# Fitting a nanobody to a LuxR-type helix-turn-helix protein

A site that mixes lysines, hydrophobic side chains and exposed backbone asks a binder to accommodate positive charge, cover nonpolar surface and satisfy peptide groups all at once. Such a site lies on this target, an HTH LuxR-type domain-containing protein from unclassified Candidatus Gastranaerophilales.

Target sequence: MATKLTKREFDILMRACWSDADTANQLNLAPTTVRNYWVALFRKLQVNNKAMAAIKAMRLGLISIYHFII

Starting nanobody: QVQLVESGGGLVQAGGSLRLACIASGRTDDIVVAAWFRQAPGKEREFVAAIRWIGRGTYYGESVKGRFTISRDNAKNTVYLQMNRLKPEDTAVYFCAADTAYLIRPSRPKDYDFWGQGTQVTVSS

Modelled complex:
Amino acid sequence: MATKLTKREFDILMRACWSDADTANQLNLAPTTVRNYWVALFRKLQVNNKAMAAIKAMRLGLISIYHFII
Amino acid sequence: QVQLVESGGGLVQAGGSLRLACIASGRTDDIVVAAWFRQAPGKEREFVAAIRWIGRGTYYGESVKGRFTISRDNAKNTVYLQMNRLKPEDTAVYFCAADTAYLIRPSRPKDYDFWGQGTQVTVSS
Repeated sequence: MATKLTKREFDILMRACWSDADTANQLNLAPTTVRNYWVALFRKLQVNNKAMAAIKAMRLGLISIYHFII
Repeated sequence: QVQLVESGGGLVQAGGSLRLACIASGRTDDIVVAAWFRQAPGKEREFVAAIRWIGRGTYYGESVKGRFTISRDNAKNTVYLQMNRLKPEDTAVYFCAADTAYLIRPSRPKDYDFWGQGTQVTVSS
């Protein structure tokens, strides 16, 4: 059972408001790699979309609304 | 790569206060969560408190809520546990733990990779 987010997964989560392409460009990743990180995040947070991932992470205390990158 | 050393344990009368410190060394820039756990003889390890570097931030076990406060000092790579209104049932070895990943459940001891050796706290009646 998933118990941790990695540093890279957290970097991706911080950019929940961005497209996968923009995230990939800023983090120097392929867009498919960003998508794979979102699949892992959805599984670990037990959600099925970015909006729910952001809300769940805030409710768990993993991140505050001010730490999302806009 | 991360070493943790606890200090501040000792003998104190019931109703008294004690402040524990957990000093981190090594690759401390990567730490994002720390916690205190305690274990009395013959008992399972119990969650006391945790603090996250980012997000909302402090968590307490039910038996210590309102009496204990966890805090950190970034400049000193140190996490503190202020223990007030101590009771004999607070007697235990107190362990500092930390991790470099973002723990979903900071109260679970098995999720922490780095541990101190423990410091004894004894509360006499």

All structures and binding effects here come from evaluating computer-generated interfaces, and none is measured. Numbering is sequential along each chain and follows no antibody scheme.

Initially, the binder's CDR3 runs along the target's N-terminal loop. Binder Y102 and I104 pair their backbones with target L5 and T3, while binder D99 and D113 form salt bridges to target K4. CDR2 meets target F10, L60, G61, L62 and H67, and D30 of CDR1 engages target K7. Each mutant is built on the running best and compared with it. All substitutions are in the binder.

## 1. T100->A

The T100->A mutant ranks worse than the starting design, which remains the running best. Threonine and alanine alike only graze target K7 from this CDR3 position, so the contacts do not explain the loss.

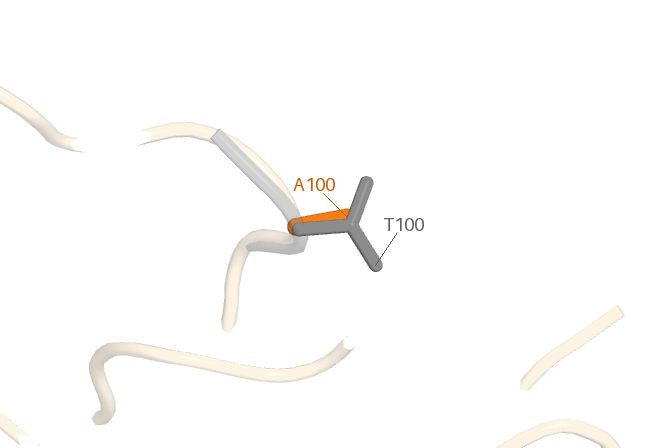
The T100->A site, with the old side chain in gray, the new in orange, and no target residue (blue in other close-ups) near enough to draw. Throughout, dashed lines are the polar contacts of just the one model drawn; the description keeps to bonds found in a majority of the models.

## 2. L103->Q

With L103->Q, the modelled interaction gets much weaker. This CDR3 leucine rests against target K4, whereas the mutant cannot be placed reliably on the target. Lysine carries a hydrocarbon stem beneath its charge, which leucine probably covers better than a polar amide can.

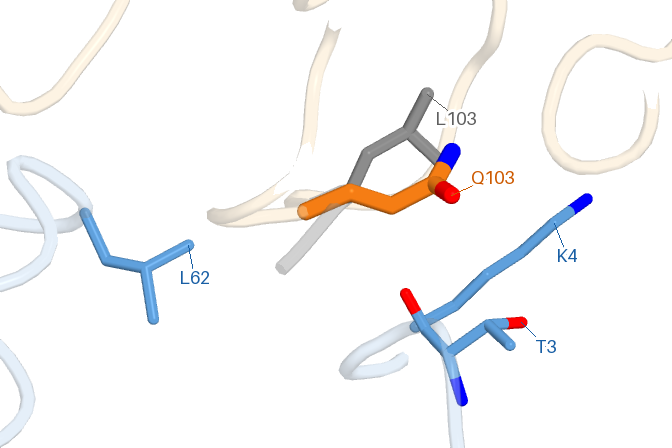
L103->Q overlaid on the earlier pose, beside target T3, K4 and L62.

## 3. R52->A/Y59->W/Y102->S

Together, R52->A/Y59->W/Y102->S come out far behind in the prediction. Originally, R52 and Y59 of CDR2 hydrogen-bond to the target backbone at G61 and L60 respectively, and binder Y102 lies against target K7 and F10. The mutant has no dependable binding geometry, and the blame cannot be assigned to one substitution.

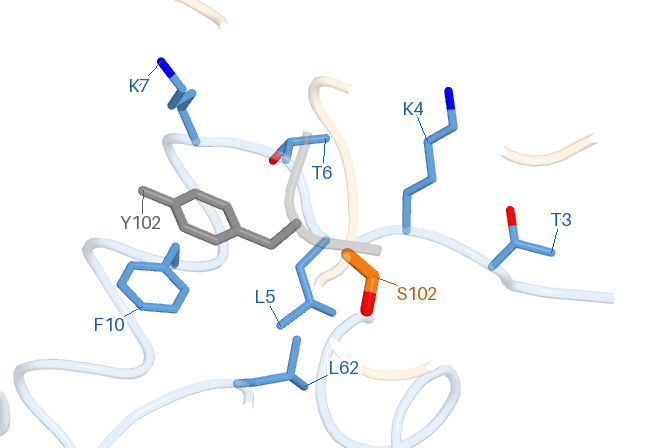
Y102->S superimposed on the earlier pose, near target L5, K7 and F10.

## 4. R105->E

The R105->E mutant is expected to be a stronger binder and becomes the running best. Arginine at this CDR3 position skims target A2 and T3, and glutamate skims only T3. No salt bridge appears, so the gain may reflect longer-range electrostatics near a lysine-rich surface.

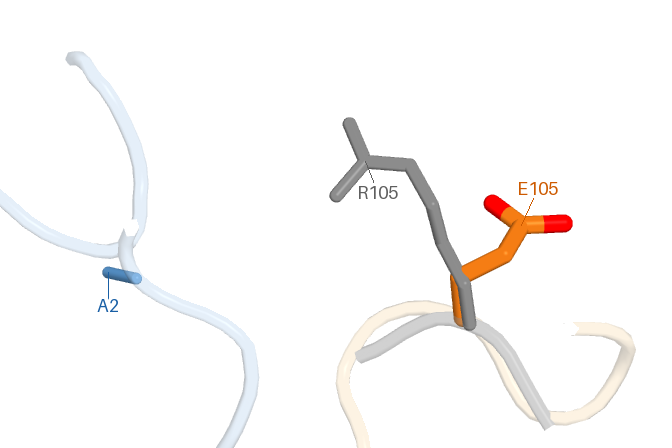
R105->E next to target A2.

## 5. L103->D

L103->D ranks far worse than the running best. Leucine's contact with target K4 gives way to an uncertain placement of the whole binder. An acid beside a lysine might seem attractive, but short, charged aspartate presumably cannot replace leucine's nonpolar surface.

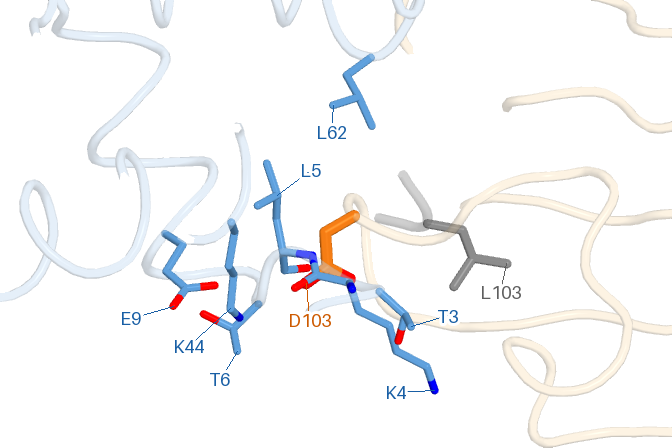
L103->D laid onto the earlier pose, with target residues including K4, E9 and K44.

## 6. L103->G

A much weaker binder is also expected from L103->G. Glycine leaves no side chain to rest on target K4, and no convincing complex emerges. Glutamine, aspartate and glycine all sacrifice hydrophobic bulk, making that the likeliest common cause.

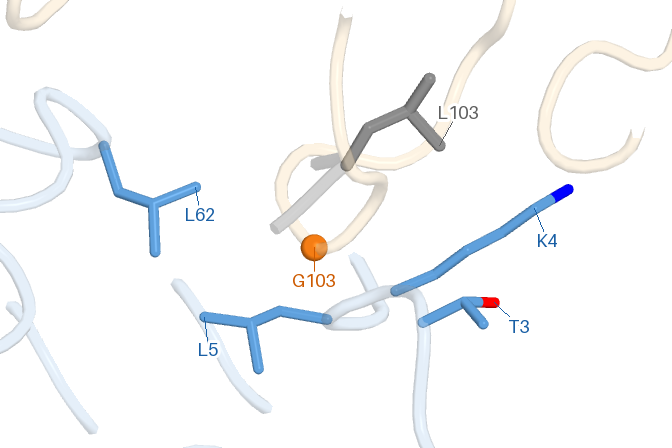
L103->G in the earlier pose, alongside target T3, K4, L5 and L62.

## 7. Y102->R

The substitution Y102->R makes the modelled interaction much weaker. Arginine preserves the backbone pairing with target L5 and the contact with F10, but loses the packing against K7. Backbone hydrogen bonds from binder D30 to target K7 and from binder R56 to target G61 also disappear. A positive side chain is plausibly a poorer neighbour for K7 than an aromatic ring.

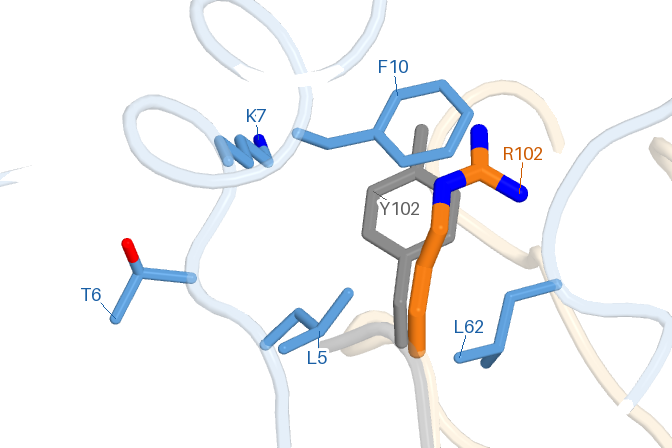
Y102->R among target L5, T6, K7, F10 and L62.

## 8. V32->D/Y102->L/I104->N

The mutant V32->D/Y102->L/I104->N ranks far worse. In the running best, V32 of CDR1 only brushes target K7, Y102 sits against target K7 and F10, and I104 against target T3 and K44. The mutant cannot be positioned with confidence. Lost nonpolar surface may be responsible, although the individual effects are inseparable.

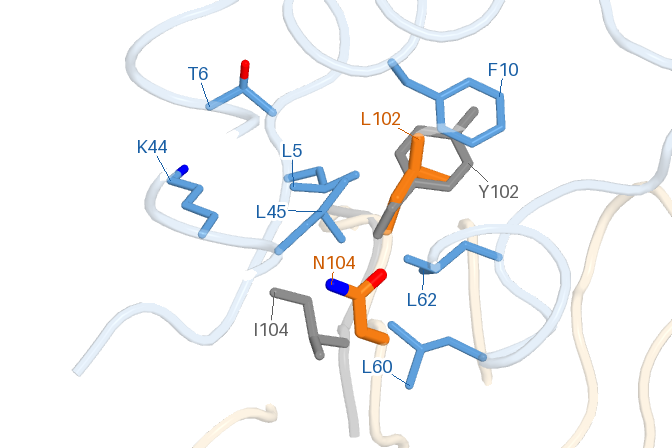
I104->N and Y102->L mapped onto the earlier pose, near target F10, K44, L60 and L62.

## 9. G55->V

G55->V comes out ahead in the prediction and joins E105 in the running best. Glycine in CDR2 makes only glancing contact with target G61 through S64 and H67, whereas valine settles against I63, a hydrophobic pairing that probably contributes to the gain.

Other contacts shift too. Binder I54 gains a backbone hydrogen bond to target H67, and binder I104 reaches target L60. Binder R56 and Y59 lose their hydrogen bonds to the target backbone at G61 and L60.

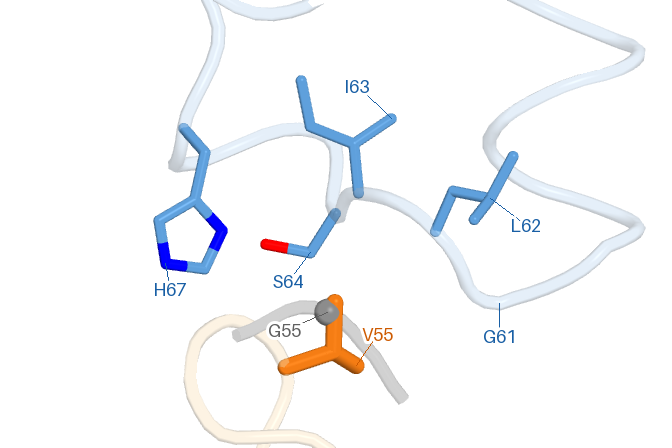
G55->V facing target G61, L62, I63, S64 and H67.

## 10. R52->P

After R52->P, the modelled interaction is far weaker. Arginine hydrogen-bonds to the backbone of target L60 and G61 and lies against G61 and L62, while proline keeps no consistent contact. Its short reach and lack of a hydrogen-bond donor probably explain the loss, and it may also distort CDR2.

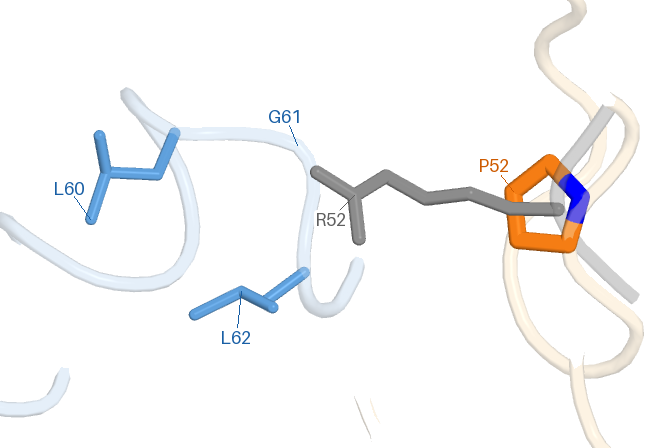
R52->P beside target L60, G61 and L62.

## 11. I54->F

I54->F ranks about level with the running best and is not kept. Both CDR2 side chains contact target F10 and H67. Phenylalanine also reaches M14 and I63, but the backbone hydrogen bond to H67 is lost, and these changes may cancel.

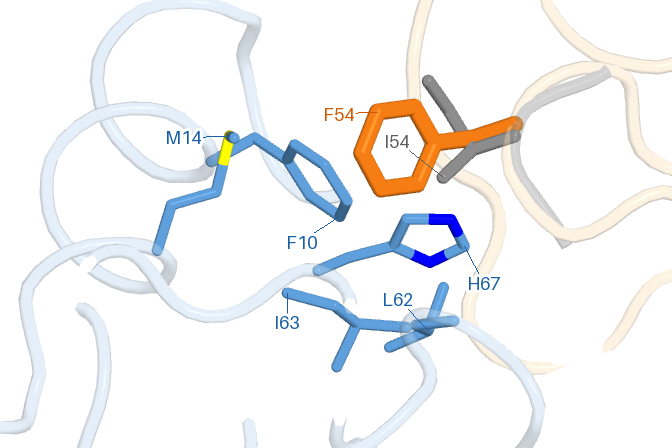
I54->F with target F10, M14, L62, I63 and H67.

## 12. R56->G/G57->R/A101->E

The combination R56->G/G57->R/A101->E ranks better, and all three substitutions are carried forward. In CDR2, position 56 has no persistent target contact before or after, and the new R57 merely brushes target M58 through G61. In CDR3, E101 keeps alanine's packing on target K4 and extends it to T6.

Binder Y59 regains its hydrogen bond to target L60, binder R52 loses its bond to target G61, and binder I104 exchanges target L60 for A2. Glutamate's length and charge may suit the surroundings of K4, but no mutant isolates its contribution.

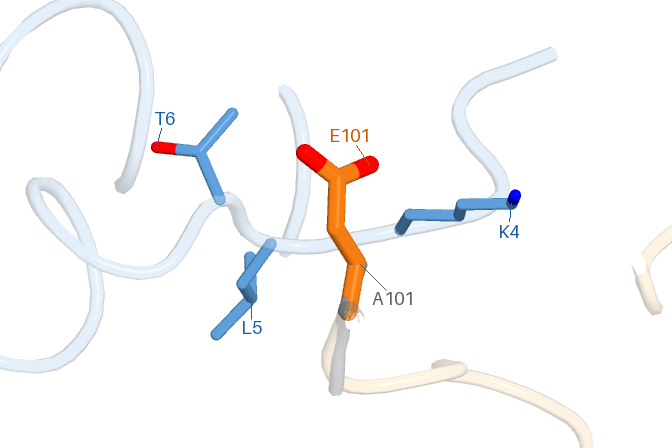
A101->E alongside target K4, L5 and T6.

## 13. Y102->G

Y102->G falls far behind in the prediction. Tyrosine pairs its backbone with target L5 and packs against K7 and F10, while the glycine mutant yields no trustworthy arrangement. Removing the ring likely costs both packing and loop rigidity.

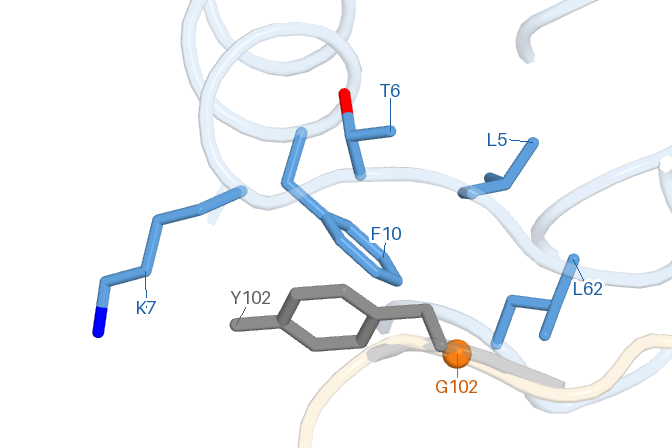
Y102->G near target L5, K7 and F10.

## 14. T100->Y

With T100->Y, predicted binding is essentially unchanged, so threonine stays. Tyrosine, like threonine, only grazes target K7, and binder I104 loses its packing against target A2. The larger side chain apparently finds nothing more to engage.

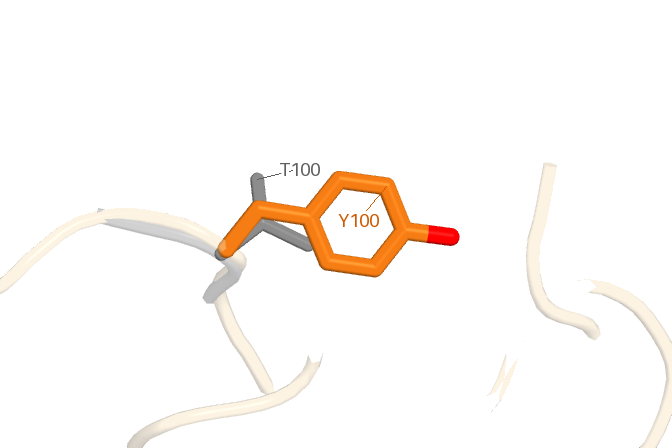
The T100->Y site, with no target residue close enough to show.

## 15. R52->T/R57->Q/Y102->I

The R52->T/R57->Q/Y102->I mutant is expected to be a much weaker binder. T52 gives up arginine's hydrogen bond to target L60 and its packing on G61 and L62, scarcely reaching G61. Position 57 remains peripheral. I102 retains target L5 and F10 but trades K7 for L62. These losses echo the single substitutions at 52 and 102, though their shares here are unknown.

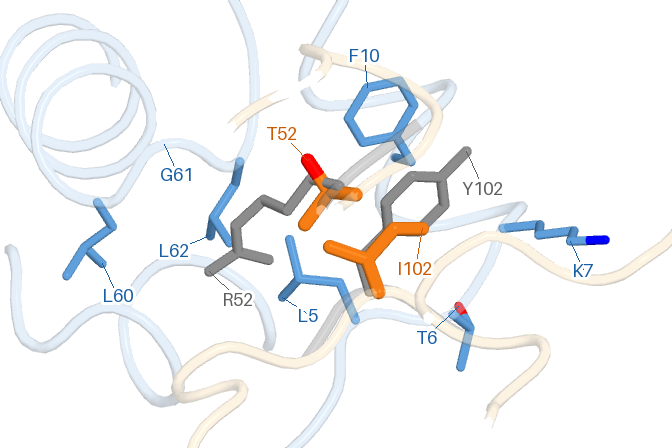
Y102->I and R52->T with target K7, F10, L60, G61 and L62.

## 16. I54->M

I54->M comes out roughly even in the prediction, and isoleucine is retained. Methionine keeps target F10 and H67 and adds I63, but lacks the backbone hydrogen bond to H67. As with phenylalanine, broader packing brings no net advantage.

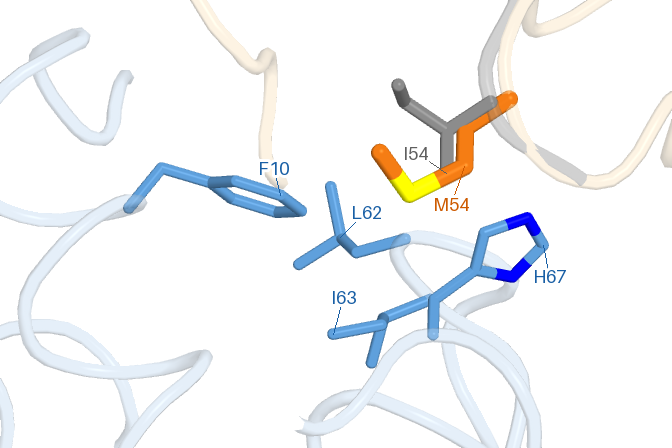
I54->M beside target F10, L62, I63 and H67.

## What the target wants from a binder

The overall best is mutant 12, which carries G55->V/R56->G/G57->R/A101->E/R105->E. It ranks far better than the starting design, and its interface is predicted with confidence.

Final sequence: QVQLVESGGGLVQAGGSLRLACIASGRTDDIVVAAWFRQAPGKEREFVAAIRWIVGRTYYGESVKGRFTISRDNAKNTVYLQMNRLKPEDTAVYFCAADTEYLIEPSRPKDYDFWGQGTQVTVSS

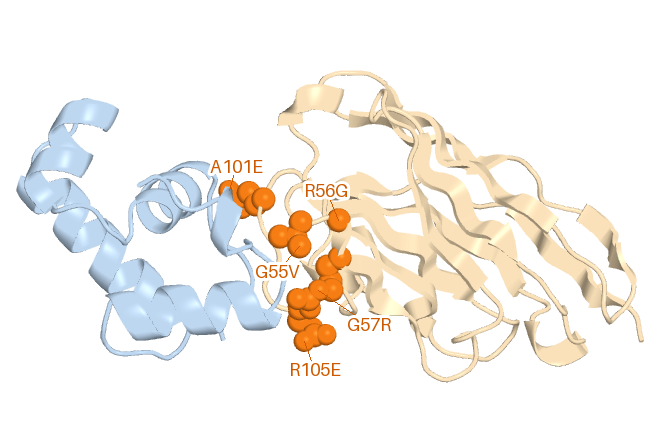
The final complex, with the target pale blue, the binder pale orange and side chains that differ from the start as orange spheres.

The predictions favor a CDR3 that pairs its backbone with target T3 and L5 through I104 and Y102. Tyrosine at 102, against target K7 and F10, and leucine at 103, against K4, far outperform every replacement tried. Binder D99 and D113 supply salt bridges to K4, though neither is tested by substitution. Glutamate is preferred over arginine at 105, while support for E101 comes only from a combined mutant.

In CDR2, the predictions favor arginine at 52 to reach the target backbone around L60, and a small hydrophobic side chain, valine, at 55 against target I63. Position 54 accepts isoleucine, phenylalanine or methionine about equally. They argue against proline at 52, loss of the ring at 102, polar residues or glycine at 103 and, less severely, alanine at 100.